A tryptophan on the beta sheet of small ribosomal subunit protein bS6, with a pair of tyrosines close by, gave this binding site its aromatic character. The target came from an unclassified member of the candidate division Zixibacteria, and the binder was a nanobody. The structures here were all modeled, so every effect on binding is a prediction, never a measurement.

Target sequence: MKKYETTFVLDSVLDNDSIEKEIKKVSDVITNSGGNIIKSEKWGIKRFAYPIAGKQQGFYTYIVFEGSPKTPQELEKIYKLNEACLRFLTVIHSGEEISAVTEKKPEVTTGAK

Starting nanobody: QVQLVESGGGLVQAGASLRLSCAASGSFSWGHVGEIGWYRQAPGKQRELVAAISAADGSTNYADSVKGRFTISRDRAKNMVYLQMNSLKPEDTAVYYCNFEMWVLGATFDSWGQGTQVTVSS

Structure prediction before any mutation:
Amino acid sequence: MKKYETTFVLDSVLDNDSIEKEIKKVSDVITNSGGNIIKSEKWGIKRFAYPIAGKQQGFYTYIVFEGSPKTPQELEKIYKLNEACLRFLTVIHSGEEISAVTEKKPEVTTGAK
Amino acid sequence: QVQLVESGGGLVQAGASLRLSCAASGSFSWGHVGEIGWYRQAPGKQRELVAAISAADGSTNYADSVKGRFTISRDRAKNMVYLQMNSLKPEDTAVYYCNFEMWVLGATFDSWGQGTQVTVSS
């Protein structure tokens, strides 16, 4: 089994009950595939640096789990079929250096800090 | 979400050195971190960037007032970020803050530590 992290972004117009339902669907795919959820966190509404699917913000959820390599493929199927899911990414969870950052779409914000 | 805790501040004489540490814990992945920075705020002044390192290409950026004296670095295995401060001057007196600029699926958002006080006497 490997450790994975999956992040998905839901349309922020969903009410709280609908958001919980969608998170449960993701969690069930993981557990029904024989995986174990290590961490599940709602990061809440985050503003996009640019519009995504015509939206200015989305509801972010972050899950760390252990499972087989087929679990990420099953997650992608449910994400792609979910019209409320604006963005998603599942990768191997590691503490390794980010030497391959070109595969992540970094974005620099020029706002005051 | 990520939690940041700074340490290593204190009262020192002009010309001394200090090493600030920033411990990252909680829920984060290094893959979410786009840029890491040290900022400082002196009394009655705006918070200013001191040093930054880009996750994209490892490039560093320093305020003109600290170039050649301060060095930002990180230890990914220990989830630590450092600011080595050499040849300290009274004008370096400030609260120093660690910042992780997170880049996740089209959003950017900041995580800040609580700050650590550095006081440099003449």

Residues are numbered sequentially along each chain, without an antibody numbering scheme. At the outset, the nanobody's CDR1 and CDR3 loops both touched that tryptophan, the target's Trp43, and CDR3 and the framework also met the target's last residue, Lys113. Each mutant was built on the working design, the best one so far, and compared with it.

## Tyrosine at 105

Modeling suggested that, upon p.Leu105Tyr, the binder lost much of its affinity. In CDR3, Leu105 had nestled among the target's Thr7, Val9, Arg87, Phe88 and Leu89, with a backbone hydrogen bond to Tyr60. The mutant could not be placed reliably on the target. Perhaps the longer, rigid, hydroxyl-tipped ring did not fit this largely greasy pocket.

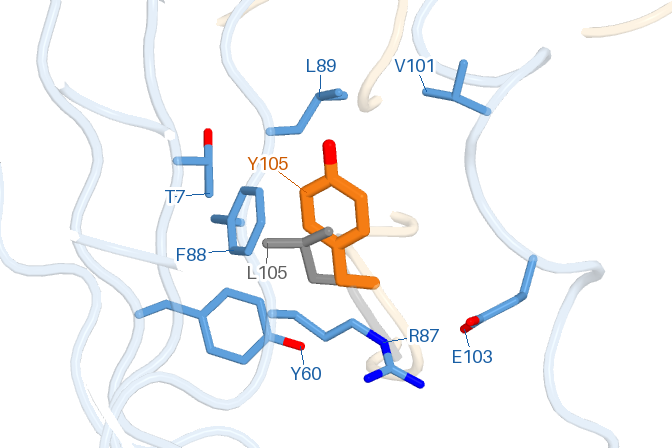
The p.Leu105Tyr site, with the old side chain in gray, the new one in orange and target residues, including Thr7, Tyr60 and Leu89, in blue. Each close-up shows one of several predicted models, with close polar atoms joined by dashes; the text goes by what most predictions agree on, which may be fewer bonds.

## Isoleucine at 109

The predicted consequence of p.Phe109Ile was weaker binding. Isoleucine touched the target's Trp43 and Lys46, just as this CDR3 phenylalanine had, though the binder's Leu105 lost contact with the target's Leu89. A small branched side chain probably covered an indole ring and a lysine's long stem less well than an aromatic face did.

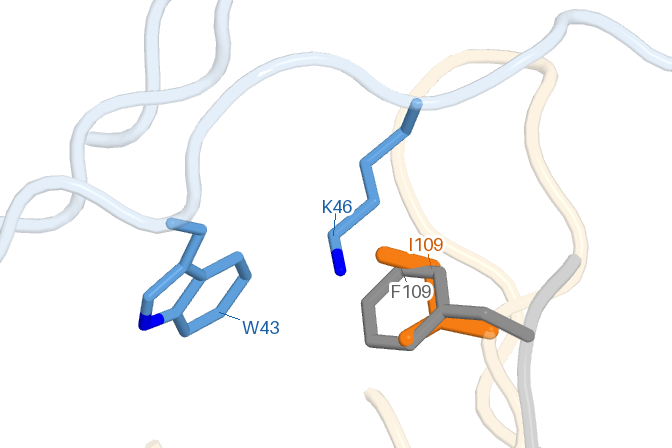
The p.Phe109Ile mutation beside the target's Trp43 and Lys46.

## Leucine at 32

For the p.His32Leu mutant, binding probably deteriorated. His32, in CDR1, had rested against the target's Trp43 and Tyr62, whereas leucine found no lasting partner. New CDR3 contacts with the target's Ala49, Tyr50 and Tyr60 did not compensate. A flat ring seemed to suit these aromatic neighbors better.

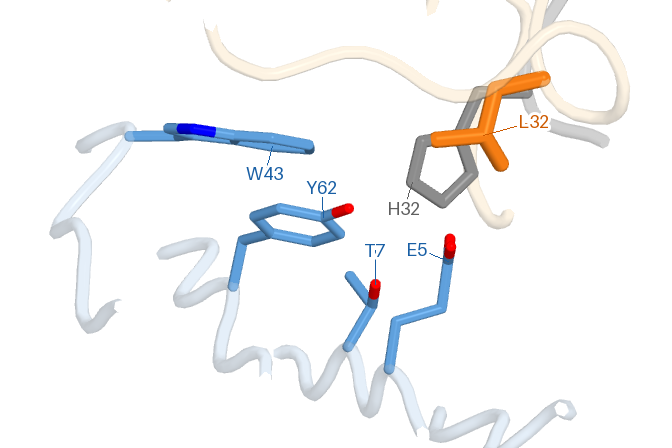
The p.His32Leu mutation near the target's Trp43 and Tyr62.

## Threonine at 27, leucine at 109

Together, p.Ser27Thr + p.Phe109Leu were predicted to be strongly unfavorable for binding. In CDR1, Ser27 had hydrogen-bonded to the target's Lys39 and Glu41 and touched Tyr62, while the binder's Phe109 had covered the target's Trp43 and Lys46. No trustworthy complex emerged for the mutant. Crowding from threonine's methyl group and loss of the aromatic ring were both plausible causes, and they could not be separated.

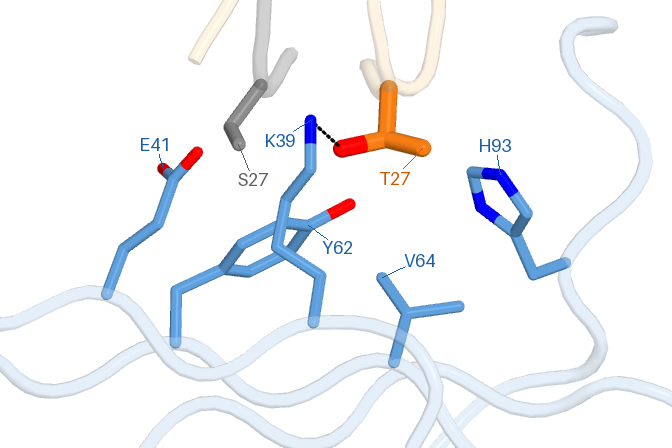
The p.Ser27Thr site with the target's Lys39, Glu41 and Tyr62.

## Aspartate at 27

Modeling suggested that p.Ser27Asp cost the binder affinity. Aspartate formed a salt bridge with the target's Lys39 but gave up serine's links to Glu41 and Tyr62. The binder's His32 and Leu105 also let go of the target's Trp43 and Leu89, respectively. A hydroxyl can serve both a lysine and a glutamate, whereas a carboxylate likely attracted one and repelled the other.

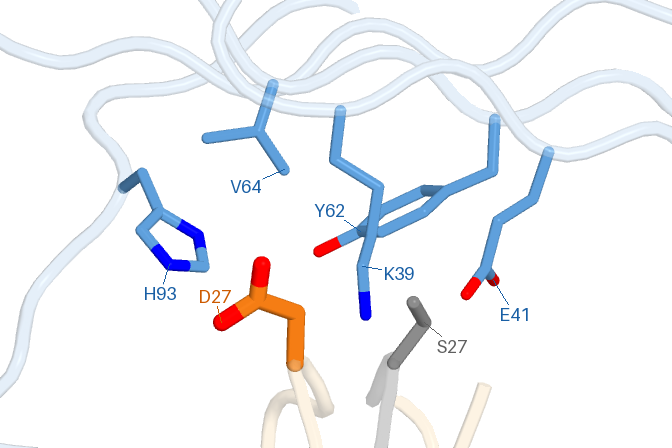
The p.Ser27Asp mutation beside the target's Lys39, Glu41 and Tyr62.

## Tryptophan at 31

The expected consequence of p.Gly31Trp was stronger binding. Glycine had offered no steady contact from this CDR1 position. Tryptophan lay against the target's Leu89 and Val91 and hydrogen-bonded to Glu5. An indole pairs a broad nonpolar face with a hydrogen-bond donor, which probably suited a greasy patch bordered by an acid. The mutation joined the working design.

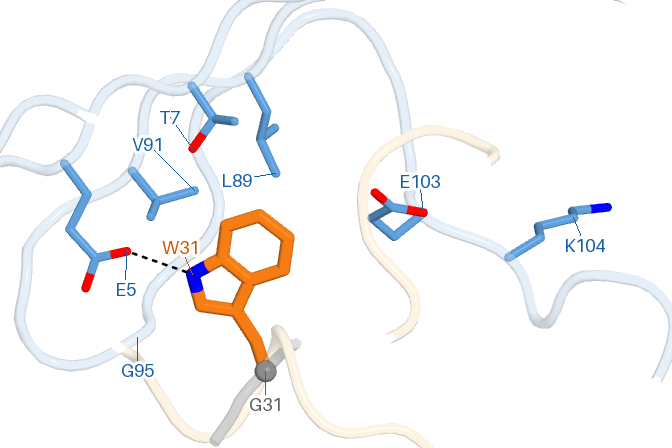
The p.Gly31Trp mutation with the target's Glu5, Leu89 and Val91.

## Isoleucine at 108

With p.Thr108Ile, binding probably worsened. In the working design, this CDR3 threonine only grazed the target's Arg47, Ala49 and Pro106. Isoleucine made firmer contact with Ala49 and Pro106, so the contacts did not explain the result, and threonine stayed.

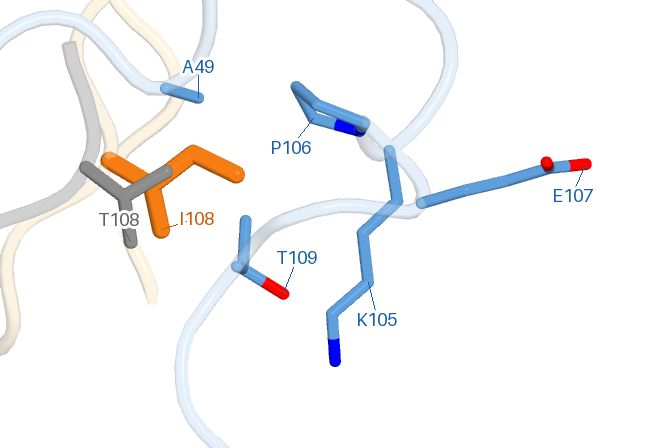
The p.Thr108Ile mutation near the target's Ala49 and Pro106.

## Tryptophan at 28

The p.Phe28Trp mutation was predicted to favor binding, and it was carried forward. Both rings merely brushed the target's Tyr62, so the changes lay elsewhere. The binder's Gln1 gained a hydrogen bond to the target's Lys46, its Ser29 gained one to Tyr62, and its Arg76 formed a salt bridge with Glu97, while its Ser27 lost the bond to Lys39. The larger ring may have helped indirectly, by shaping CDR1.

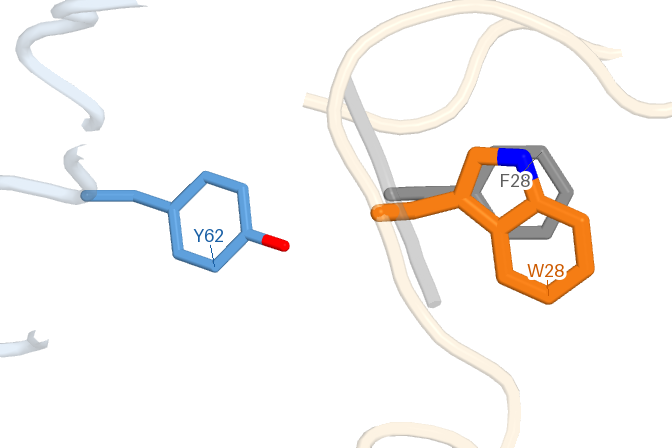
The p.Phe28Trp mutation next to the target's Tyr62.

## Leucine at 107

Modeling suggested that, upon p.Ala107Leu, affinity fell sharply. Ala107, in CDR3, had sat against the target's Tyr60 and hydrogen-bonded to it through the backbone. With leucine, no dependable binding arrangement was found. That close approach probably left little room for a larger side chain.

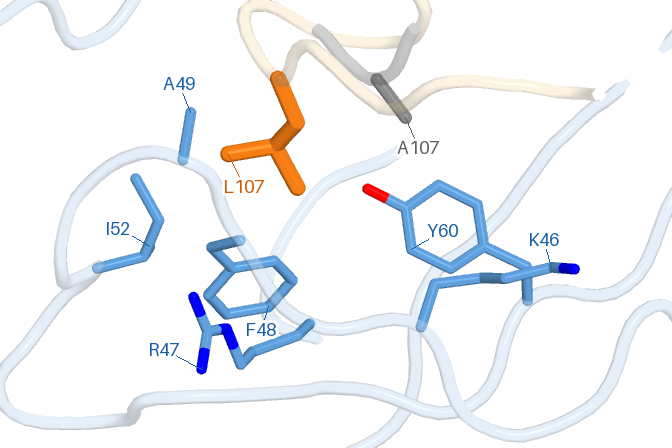
The p.Ala107Leu site among the target's Lys46, Phe48, Ala49 and Tyr60.

## Methionine at 28

The computed consequence of p.Trp28Met was much weaker binding. Tryptophan had only skimmed the target's Tyr62, yet without it the nanobody moved, and Met28 made a backbone-to-backbone hydrogen bond with the target's Ile98. Despite new contacts with the target's Ile98 and Phe48, the binder's Gln1, Gly26 and Ser29 lost their hydrogen bonds to Lys46, Lys39 and Tyr62, respectively. A flexible chain may have braced CDR1 less well than either aromatic ring.

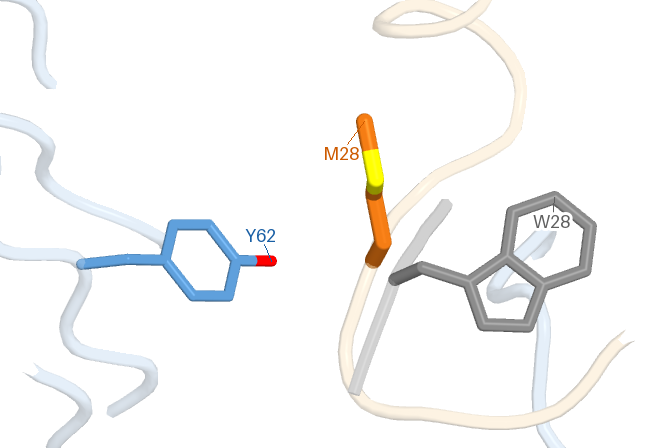
The p.Trp28Met mutation and the target's Tyr62, with the old binder laid onto the new pose.

## Leucine at 109, serine at 110

For the p.Phe109Leu + p.Asp110Ser mutant, binding probably deteriorated a great deal. Leu109 kept phenylalanine's contact with the target's Lys46 but lost Trp43, and Ser110 had no replacement for aspartate's salt bridge to the target's Lys113. The nanobody settled differently, making some new CDR1 contacts but losing hydrogen bonds to the target's Glu5, Lys46 and Tyr62. Either mutation, or both, could have been responsible.

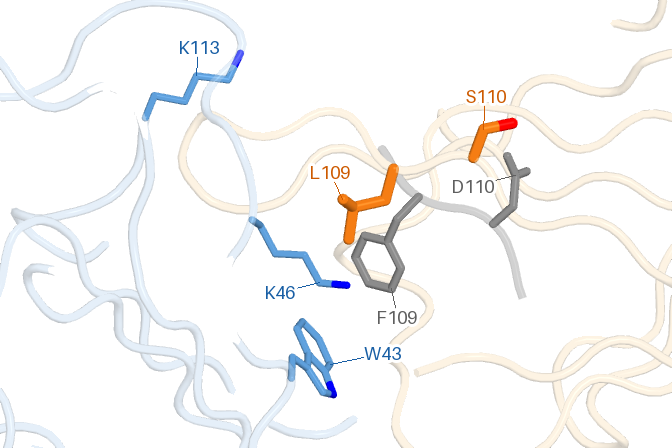
The p.Phe109Leu + p.Asp110Ser mutations with the target's Trp43, Lys46 and Lys113.

## Leucine at 110

On its own, p.Asp110Leu was predicted to be unfavorable for binding. The CDR3 salt bridge to the target's Lys113 vanished, and leucine made no stable contact. The binder's framework residues Tyr39 and Trp112 lost Lys113 too, and its Arg76 parted from the target's Glu97. The negative charge had probably helped hold the target's tail against the nanobody.

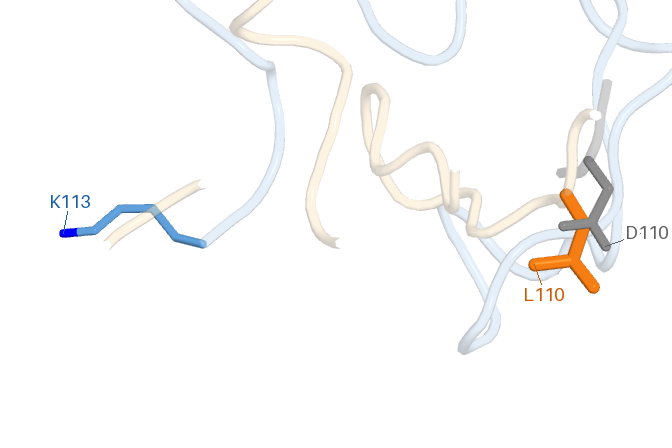
The p.Asp110Leu mutation near the target's Lys113.

## Aspartate at 31

Modeling suggested that p.Trp31Asp stripped away much of the binder's affinity. In the working design, tryptophan touched the target's Glu5, Leu89 and Val101 and hydrogen-bonded to Glu5. Aspartate just brushed the target's Gly95, and the binder's links from Ser29 to Tyr62 and from Arg76 to Glu97 disappeared. A short acid could not cover the nonpolar patch and was likely repelled by Glu5.

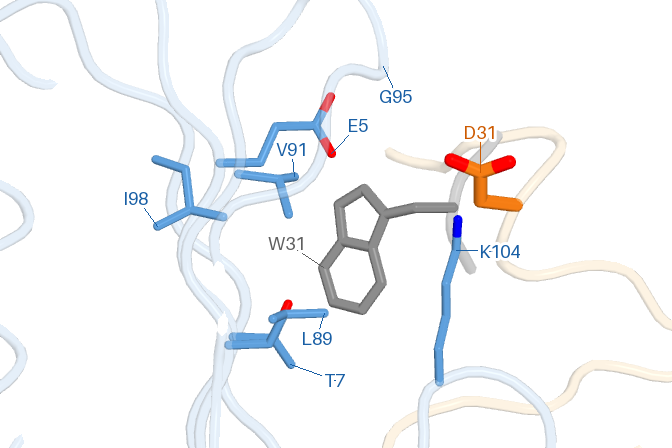
The p.Trp31Asp mutation with the target's Glu5, Leu89 and Gly95.

## Valine at 27

The predicted consequence of p.Ser27Val was greatly weakened binding. Valine touched the target's Lys39, Glu41 and Tyr62 but could not reproduce serine's hydrogen bond to Glu41. The binder's Gln1, Gly26 and Ser29 lost hydrogen bonds as well. Taken with the threonine and aspartate mutants, this suggested a preference for a small, unbranched, neutral polar residue.

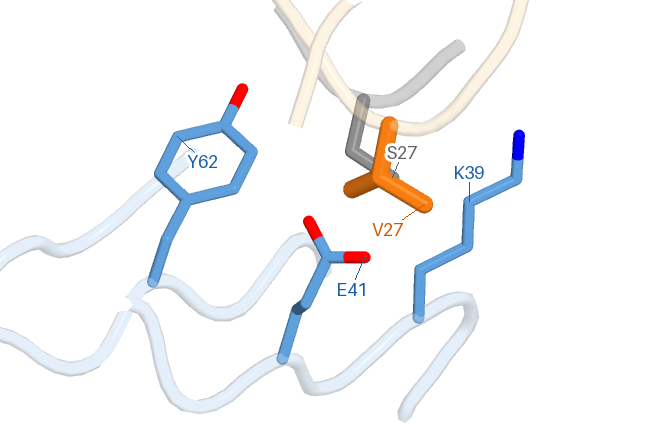
The p.Ser27Val mutation beside the target's Lys39, Glu41 and Tyr62.

## Aspartate at 108

For the p.Thr108Asp mutant, binding probably became far poorer. Threonine, by now resting on the target's Pro106, gave way to a salt bridge with the target's Lys105. Meanwhile, the binder's Trp31 traded the target's Glu5 and Leu89 for a hydrogen bond to the Ile92 backbone, and its Ser29 lost the bond to Tyr62. Those losses may have outweighed the new contacts, though why threonine outdid both isoleucine and aspartate remained unclear.

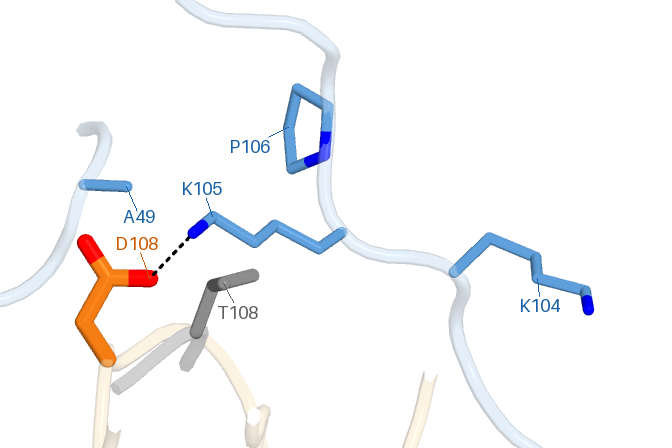
The p.Thr108Asp mutation near the target's Lys105 and Pro106.

## Leucine at 102, tryptophan at 109

The pair p.Met102Leu + p.Phe109Trp was predicted to favor binding, and both entered the working design. Neither residue at CDR3 position 102 made steady contact with the target. Trp109 kept the target's Trp43 and Lys46 and also reached Tyr60. The binder's Ala107 gained contacts with the target's Lys46 and Phe48, while its Gln1 lost the hydrogen bond to Lys46. Broader aromatic coverage was a plausible explanation, but neither mutation was tested alone, and Leu102 could have helped from within the loop.

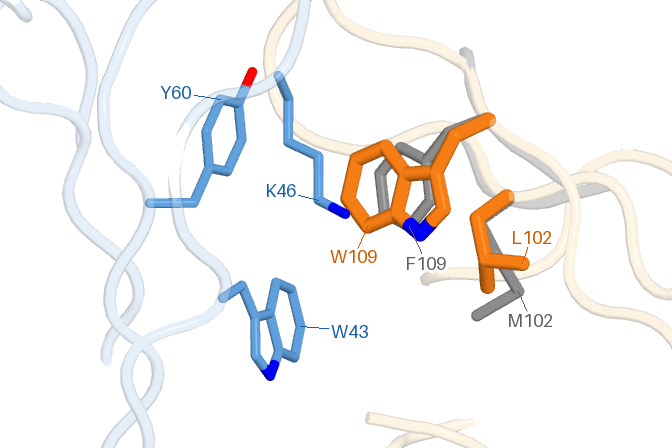
The p.Met102Leu + p.Phe109Trp mutations with the target's Trp43, Lys46 and Tyr60.

## Asparagine at 29

Modeling suggested that, upon p.Ser29Asn, the binder retained about the same affinity. This CDR1 serine had hydrogen-bonded to the target's Glu5, Tyr62 and His93. Asparagine kept only the bond to Glu5, while also leaning against that residue, which hinted that the other bonds were dispensable or offset by the closer contact. Serine stayed.

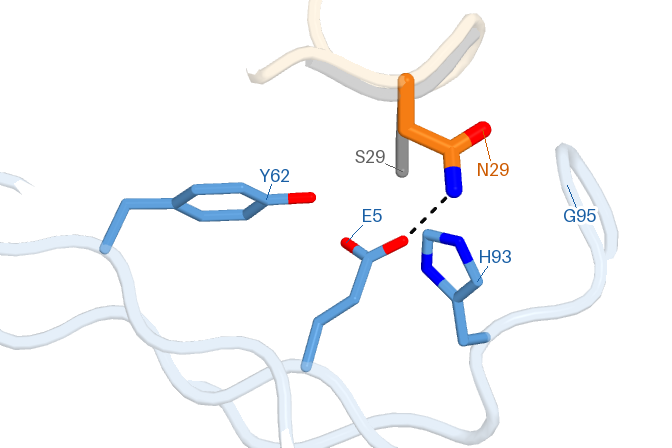
The p.Ser29Asn mutation with the target's Glu5, Tyr62 and His93.

## What this target wanted

The best design carried p.Phe28Trp + p.Gly31Trp + p.Met102Leu + p.Phe109Trp. It was predicted to bind far better than the starting nanobody, and its interface was modeled with confidence.

Final nanobody: QVQLVESGGGLVQAGASLRLSCAASGSWSWWHVGEIGWYRQAPGKQRELVAAISAADGSTNYADSVKGRFTISRDRAKNMVYLQMNSLKPEDTAVYYCNFELWVLGATWDSWGQGTQVTVSS

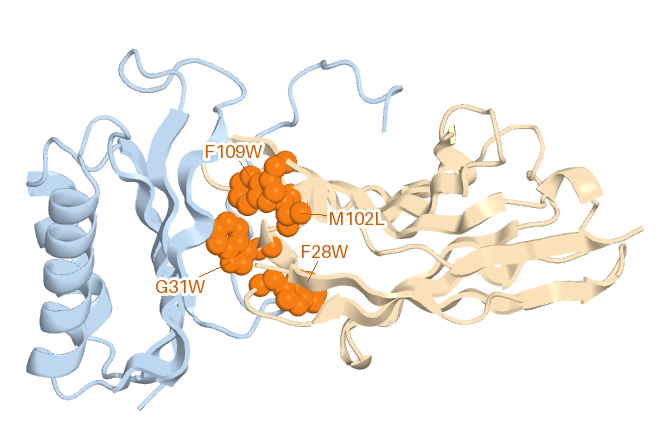
The whole final complex, with the target in pale blue, the binder in pale orange and the side chains that differ from the start as orange spheres.

In CDR3, the predictions favored leucine at 105 for the pocket around the target's Thr7, Val9 and Leu89, and a small alanine at 107 against its Tyr60. They favored an aromatic residue at 109 over the target's Trp43 and Lys46, best of all tryptophan accompanied by the binder's Leu102. Threonine was preferred at 108, and an acid at 110 to meet the target's Lys113.

In CDR1, they favored tryptophan at 31 to span the target's Glu5 and Leu89, histidine at 32 against its Trp43 and Tyr62, and a large aromatic ring at 28 despite its slight contact. Serine was preferred at 27, although it kept only its contact with the target's Tyr62 in the final model. Position 29 accepted serine or asparagine to hydrogen-bond with the target's Glu5.

The predictions argued against extra bulk at binder positions 105 and 107, aliphatic replacements for the rings at 28, 32 and 109, a branched side chain at 27, and removing the charge at 110. They also argued against acids at 27, 31 and 108, even where a new salt bridge formed.